Side-chain replacements in a nanobody against a DUF6471 protein

The starting design is a 117-residue nanobody with no dependable predicted placement on its target, a DUF6471 domain-containing protein from Caulobacterales. Every structure and outcome here is computed, and none rests on a binding measurement.

Target sequence: MTIPVTPVAAAPRVIQKVPVKAILKAELKRRDMTYADLVACLAAQGVTETEANLRNKISRGAFTAAFFIQCLTAIGCDVVQIRPSAPASQE

Starting nanobody: EVQLVESGGGLVQPGGSLTLSCAASGFTFSSYIMAWYRQAPGKKRELVAHINTGGKPNYMKSVKGRFTISRDNAKNSVYLQMNSLRAEDTAVYYCAALKAGGTTRYWGQGTLVTVSS

Predicted complex (target, then binder):
């Protein structure tokens, strides 16, 4: 009765959708920027947002594409990689 | 009281270089993100480069590799070294100070950079 479950080791997965909040968080981390820094950068572009509202929007991941682009523009990010980079070795 | 004074703008030929400087006073310089914005005629003001309180720079794609932002907290100054200038870099350049965690921001009066033969 002990059939080993041969886990299909994580087969080459269908390319997972990368949540836009993960992209935004990653770009902030690459720049060593906090949400407080993002609030300041948004204000410089005429977009008023509180840190609390910003944190809620990012946490829920339910922000508009327009808001996402505003955030990226505010931190000087004009290129994003939607797909994860391929591993260095696929053997 | 609070002042951001840009200097170093001027007329330069394509391929040339300029260094912009911004001298700050009236606030705690080291606790602000410093940035350069530019506005070309008929266009919206756009972020060119910024440097956070820890000294990490970021650039828009069109200037990366050509422009270098730096700050000197001892002199309350931020600089923009502009190399390989192109006609599309023609704009009024503004120094900005952005308070992390708030909406407080200060702007300079701008310095004109004209890239033309």
């Amino acid at each position: 009765m002990t059939i080993p479950v041969t886990p299909v080791a994580a087969a080459p997965r269908v390319i997972q959708k990368v949540p836009v909040k993960a992209i935004l968080k990653a770009e902030l981390k690459r720049r060593d920027m906090t949400y407080a820094d993002l609030v300041a950068c948004l204000a410089a572009q005429g977009v008023t947002e509180t840190e609390a509202n910003l944190r809620n929007k990012i946490s829920r991941g339910a922000f508009t594409a327009a808001f996402f682009i505003q955030c990226l523009t505010a931190i000087g990010c004009d290129v994003v990689q939607i797909r994860p980079s391929a591993p260095a070795s696929q053997e | 009281e609070v002042q951001l004074v840009e200097s170093g703008g001027g007329l330069v030929q394509p391929g040339g270089s300029l260094t912009l400087s911004c001298a700050a006073s009236g606030f705690t310089f080291s606790s602000y993100i410093m940035a350069w914005y530019r506005q070309a005629p008929g266009k919206k003001r756009e972020l060119v480069a910024h440097i956070n309180t820890g000294g990490k720079p970021n650039y828009m794609k069109s200037v990366k590799g050509r422009f270098t932002i730096s700050r000197d907290n001892a002199k309350n100054s931020v600089y923009l070294q502009m190399n390989s200038l192109r006609a599309e870099d023609t704009a009024v350049y503004y120094c900005a100070a952005l308070k992390a965690g708030g909406t407080t921001r200060y702007w300079g009066q701008g310095t004109l950079v004209t890239v033309s033969s």

Numbering runs sequentially along each chain, without an antibody scheme. Replacements are always in the nanobody, whose binding loops are CDR1, CDR2 and CDR3. Each trial modifies the best design so far, the parent sequence, and is compared with it.

1. Q: N58 in CDR2 has no assignable partner at the start. What does N58H do?
A: It underperforms in silico and is dropped. The nanobody still lacks a clear placement, so contacts offer no explanation.

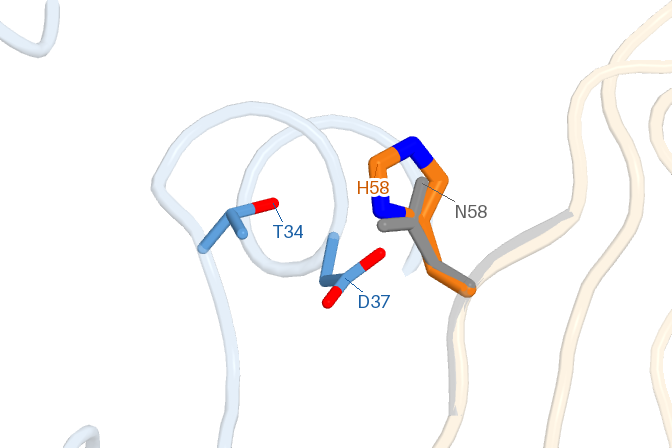
N58H near target T34 and D37, with the old binder overlaid on the new pose, the old side chain gray, the new one orange and target residues blue. Dashes in these pictures mark polar contacts in a single prediction; the text counts only contacts that most of the models share.

2. Q: N52, also in CDR2, likewise has no defined contact. How does N52K fare?
A: It is predicted to be helpful and joins the parent sequence. The nanobody now settles into place, with K52 hydrogen-bonding to the target's D32 backbone and forming a salt bridge as it lies against target D37. Lysine's reach and positive charge probably anchor the loop at this acidic patch.

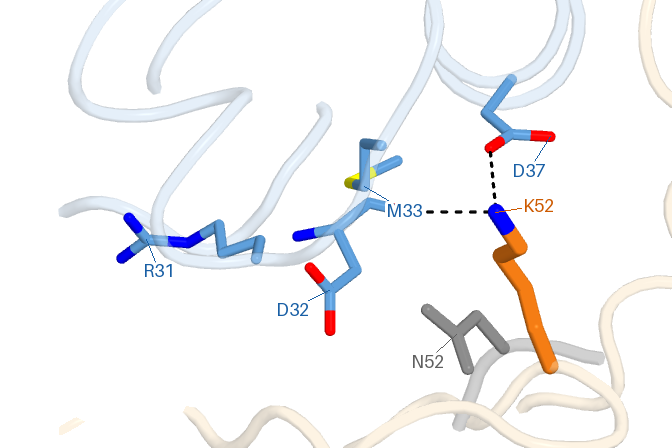
N52K beside target D32, M33 and D37.

3. Q: K52 holds target D32 and D37, and N58 rests against target R31. In CDR3, G101 makes a backbone-to-backbone hydrogen bond with target A36, while R105 lies over target A43 and A44. What follows from K52N, N58E, G101H and R105I together?
A: The variant underperforms badly in silico, and its placement becomes uncertain. Losing the salt bridge likely contributes, though no replacement is isolated.

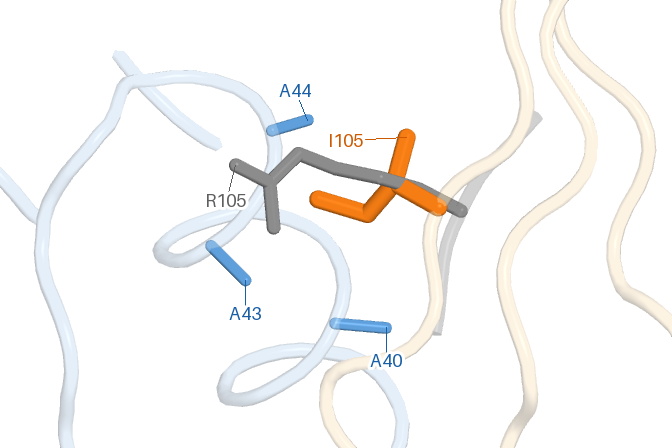
R105I near target A40, A43 and A44.

4. Q: I33 in CDR1 leans on target D37, and L98 in CDR3 covers target A40, C41 and A44. What if I33F and L98V accompany G101K and R105H, opposite target A36 and A43?
A: The set is predicted to be very harmful, leaving no reliable arrangement. Enlarging one hydrophobic side chain while shortening another may spoil the fit along the target helix, but the other two replacements could matter as much.

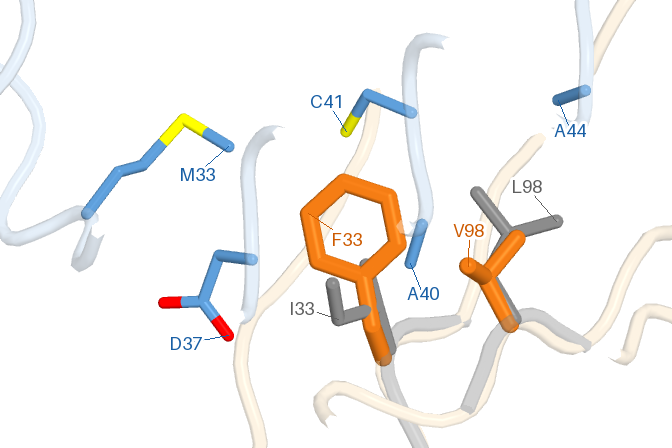
L98V and I33F, overlaid on the earlier pose, with target D37, A40, C41 and A44.

5. Q: I33 meets target D37, and K56 in CDR2 grazes target R30 and D32. In CDR3, A100 sits against target A36 and D37, and G102 skims target V39, A40 and A43. How do I33T, K56R, A100Y and G102D perform?
A: They underperform by a wide margin in silico, with no settled complex. Tyrosine might crowd the helix, or aspartate might put charge against a nonpolar surface.

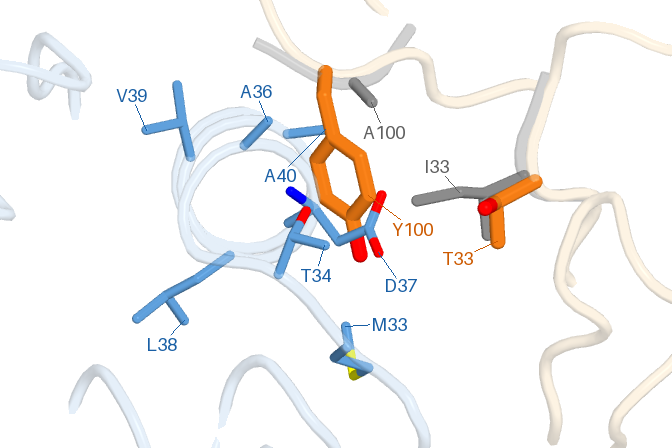
A100Y and I33T, overlaid on the earlier pose, with target A36, D37 and A40.

6. Q: G102 only brushes target V39, A40 and A43. What does G102L do alone?
A: It is predicted to be strongly harmful, and the nanobody loses its defined position. Although the neighboring surface is hydrophobic, leucine may be too long for the space.

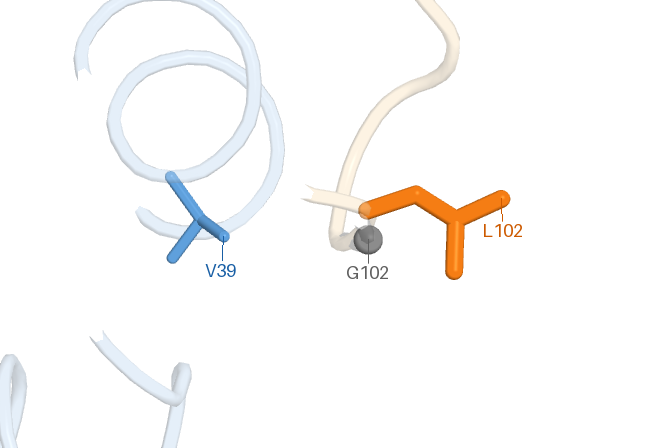
G102L, overlaid on the earlier pose, beside target V39.

7. Q: L98 nestles against target A40, C41 and A44. How does its isomer fare, in L98I?
A: It underperforms in silico, and no placement is trustworthy. Size and hydrophobicity hardly change, which suggests that the position of the side chain's branch matters.

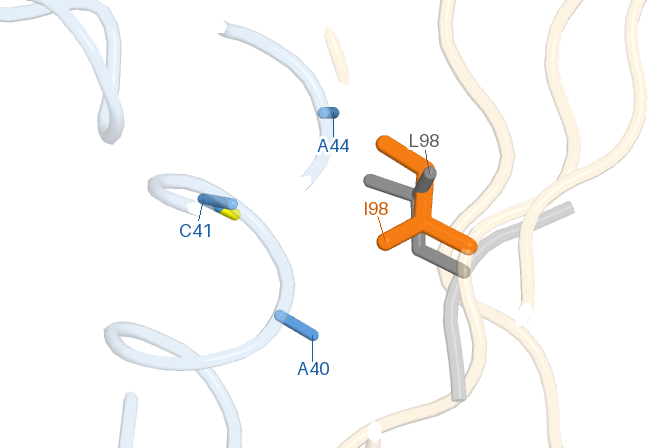
L98I facing target A40, C41 and A44.

8. Q: With K52 present, N58 lies against target R31. What does N58H do in this setting?
A: Again it is predicted to be harmful. H58 keeps that contact and adds a hydrogen bond to the target's R31 backbone, so the contacts do not explain the decline. An extra bond need not improve a design.

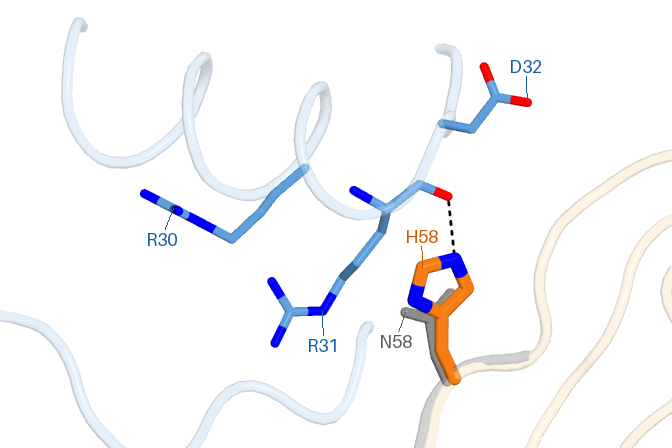
N58H near target R30, R31 and D32.

9. Q: A100 sets its methyl group against target A36 and D37. What comes of A100H?
A: The variant underperforms in silico. H100 hydrogen-bonds to target D37, but alanine's close packing is gone. The ring may be too bulky to sit snugly there.

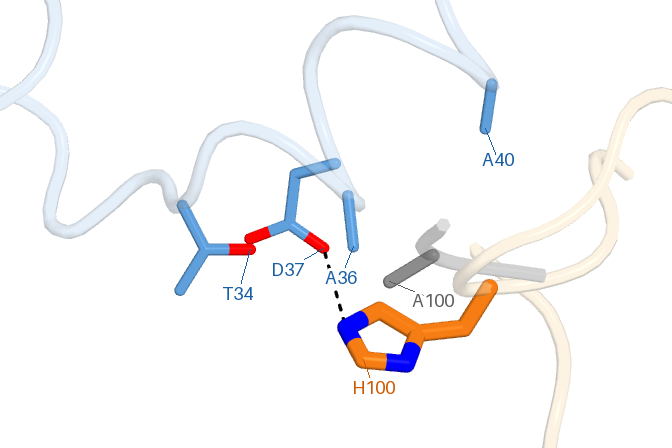
A100H near target A36, D37 and A40.

10. Q: N58 touches target R31, while L98, A100 and R105 line the target helix from A36 to A44. What is the effect of N58Y, L98M, A100W and R105W?
A: The combination is predicted to be very harmful, and no clear docking remains. Three new aromatic rings may overfill the interface, though their individual effects are unknown.

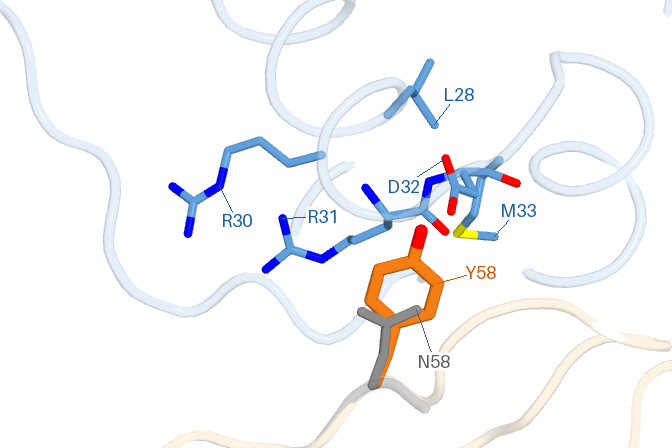
N58Y, overlaid on the earlier pose, with target R30, R31 and M33.

11. Q: G101 bonds to target A36 through the two backbones. What happens with G101R alone?
A: It underperforms severely in silico, with no secure placement. Arginine has the same backbone bonding groups, so the likely trouble is that this approach needs glycine's small size or unusual backbone angles.

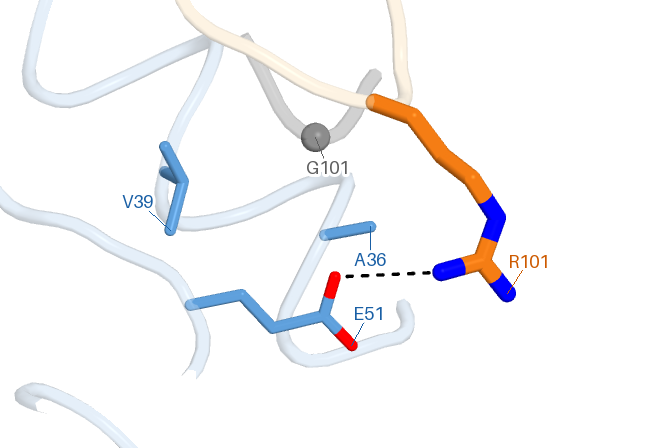
G101R near target A36, V39 and E51.

12. Q: I33 and K52 both meet target D37, L98 covers target A40, C41 and A44, and K99 in CDR3 just reaches target A40. What about I33S, K52N, L98F and K99R?
A: Together they are predicted to be harmful, and the complex becomes ill-defined. Shortening both residues at target D37 is one plausible cause among several.

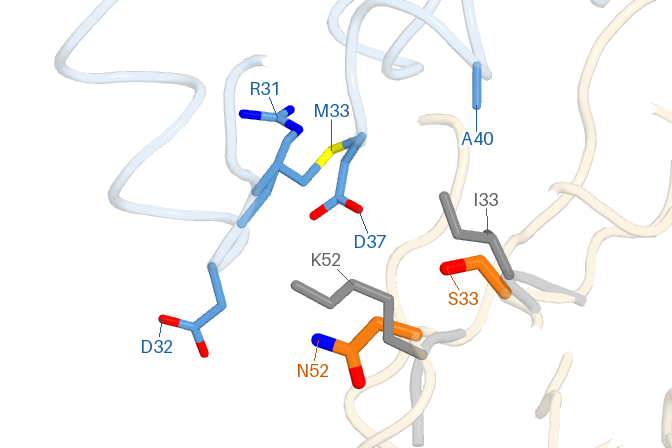
K52N and I33S, overlaid on the earlier pose, with target D32, M33 and D37.

13. Q: How does L98F do by itself, where leucine meets target A40, C41 and A44?
A: It underperforms sharply in silico, without a credible placement. A rigid ring probably fits this patch poorly. The drop exceeds that of the preceding set, which includes L98F, so effects do not simply add up.

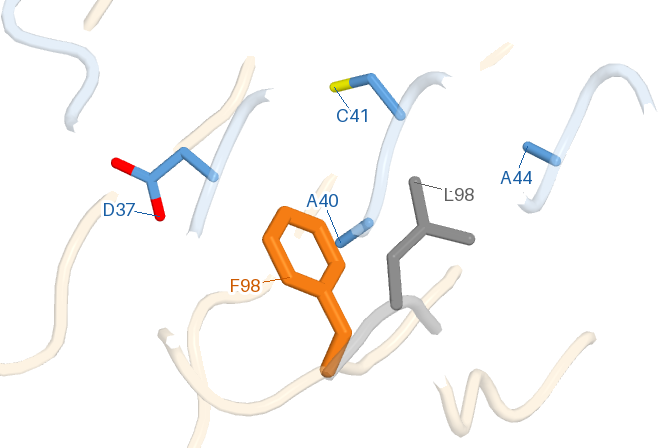
L98F facing target A40, C41 and A44.

14. Q: K56 grazes target R30 and D32, N58 meets target R31, and G101 and R105 bond to the target backbone at A36 and A43. What do K56W, N58D, G101M and R105V yield?
A: The group is predicted to be highly harmful, and its contacts cannot be assigned. Given trial 11, losing G101 is a reasonable suspect, but the result is no verdict on each member.

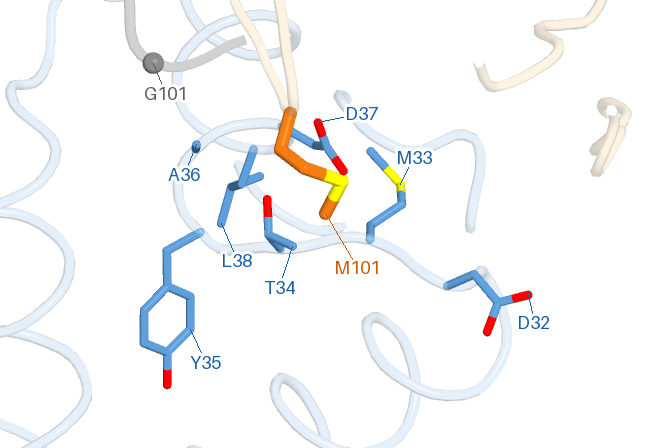
G101M, overlaid on the earlier pose, with target T34, Y35, A36 and D37.

15. Q: G102 lies at the fringe of target V39, A40 and A43. What does G102V change?
A: It is predicted to be harmless, about level with the parent sequence, and is not adopted. V102 makes only glancing contact with target V39 and A40. Being shorter than leucine, valine may fit without contributing much.

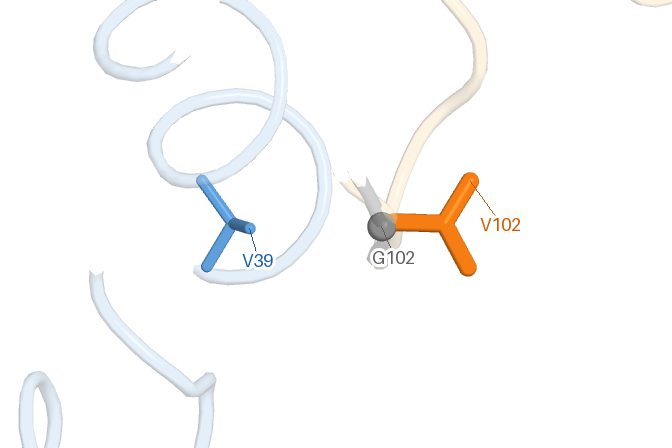
G102V beside target V39.

16. Q: R105 lies across target A43 and A44 and hydrogen-bonds to the A43 backbone. How does R105V fare alone?
A: It outperforms the parent sequence in silico and is carried forward. V105 gives up the bond but still touches both alanines. Nanobody framework residue Y37 now meets target A44, while nanobody T103 loses its close contact with target A43. A compact hydrophobic group probably suits this alanine-rich surface, a benefit hidden in trial 14.

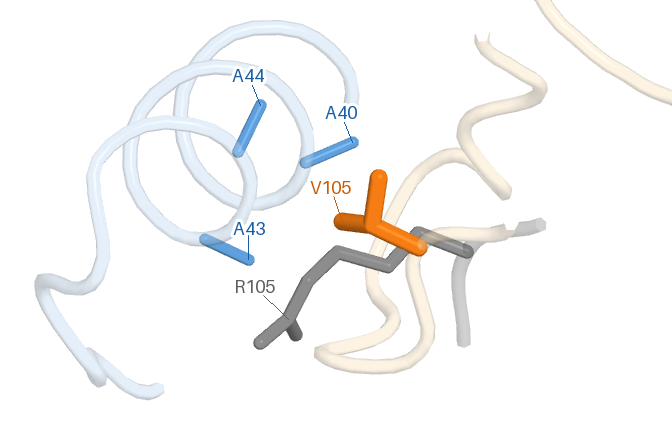
R105V near target A40, A43 and A44.

17. Q: I33 touches target D37, H50 in CDR2 rests on target M33, G101 bonds to target A36, and G102 skims the same helix. What results from I33D, H50W, G101I and G102A?
A: The variant underperforms heavily in silico and has no dependable orientation. Repulsion between nanobody D33 and target D37, tryptophan's bulk and the loss of G101 could each contribute.

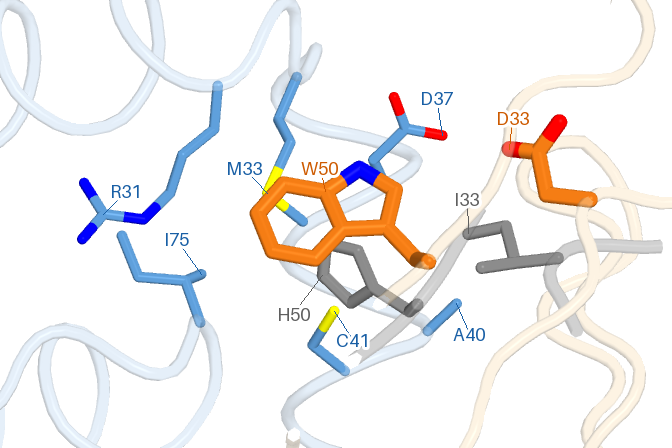
H50W and I33D near target M33, D37 and I75.

18. Q: K56 now hydrogen-bonds to the target's R30 backbone, and A100 touches target A36. G102 brushes target V39, A40 and A43, and its CDR3 neighbor T103 grazes target A43, T48 and E49. What do K56I, A100S, G102S and T103I bring?
A: They are predicted to be helpful, and all four enter the parent sequence. S100 stays against target A36 and hydrogen-bonds to both the backbone and side chain of target D37. I103 settles against target A43 and T48, S102 remains peripheral, and I56 has no lasting partner. The serine's bonds and the added nonpolar contact at 103 may explain the gain, though neither is tested alone.

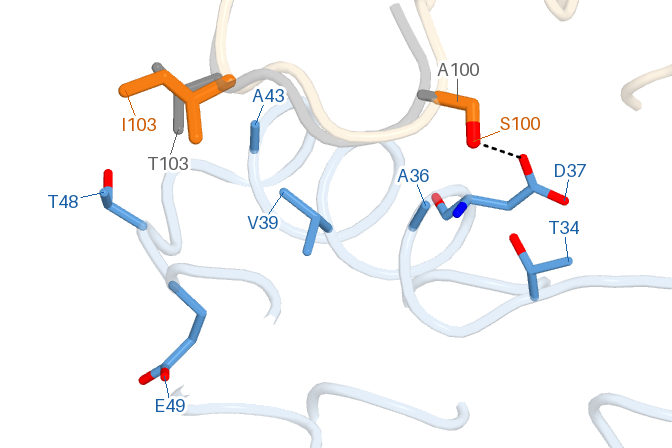
A100S and T103I with target A36, D37, A43 and T48.

19. Q: G101, now between two serines, retains its backbone bond to target A36. What does G101M do?
A: It is predicted to be very harmful and is discarded. The placement is lost, as with arginine, which points to side-chain bulk or loop geometry more than charge.

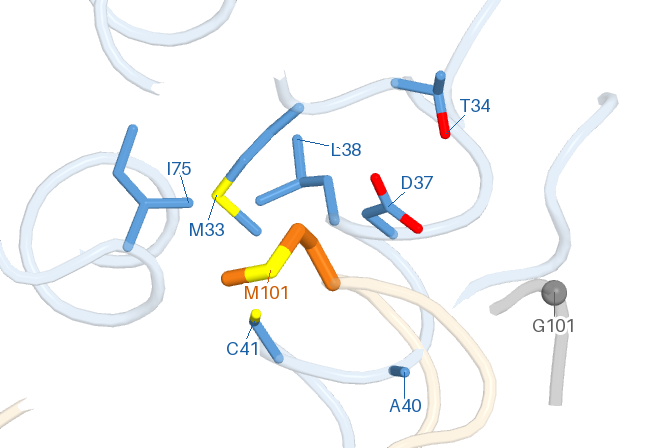
G101M, overlaid on the earlier pose, with target M33, D37 and A40.

The best design comes from trial 18 and carries N52K, K56I, A100S, G102S, T103I and R105V. It far outperforms the start in silico, although its modelled interface is only moderately certain.

Final nanobody: EVQLVESGGGLVQPGGSLTLSCAASGFTFSSYIMAWYRQAPGKKRELVAHIKTGGIPNYMKSVKGRFTISRDNAKNSVYLQMNSLRAEDTAVYYCAALKSGSITVYWGQGTLVTVSS

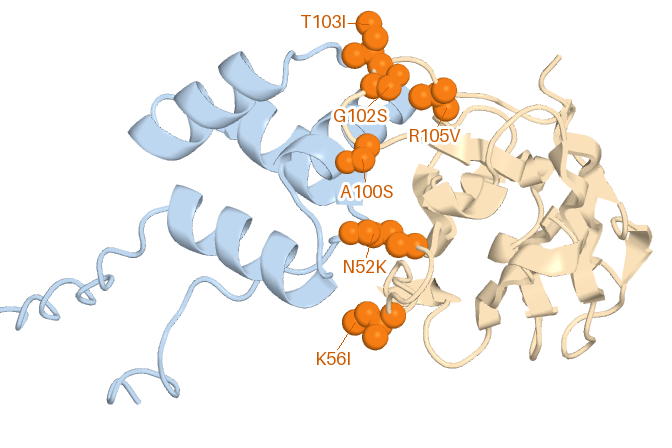
The final complex, with the target pale blue, the nanobody pale orange and side chains that differ from the start as orange spheres.

What does this target want from a binder? At the acidic patch of target D32 and D37, the predictions favor lysine at nanobody position 52, with I33 alongside and a small residue such as serine at 100. They favor glycine at 101, bonded to the target's A36 backbone. Along the nonpolar helix face from target A40 to A44, they favor aliphatic side chains: leucine specifically at 98, valine at 105 and, less certainly, isoleucine at 103.

Asparagine is preferred to histidine at 58, beside target R31. The model also sets nanobody H50 against target M33 and I75, and draws on framework residues that no trial varies: Y37 and W107 at target A44, L47 at target I75 and G76, and K61 at target D78 and V79.

The predictions argue against long side chains at 101, leucine at 102, histidine at 100, and isoleucine or phenylalanine at 98. On this target, an added hydrogen bond seems useful only when the side chain making it also fits.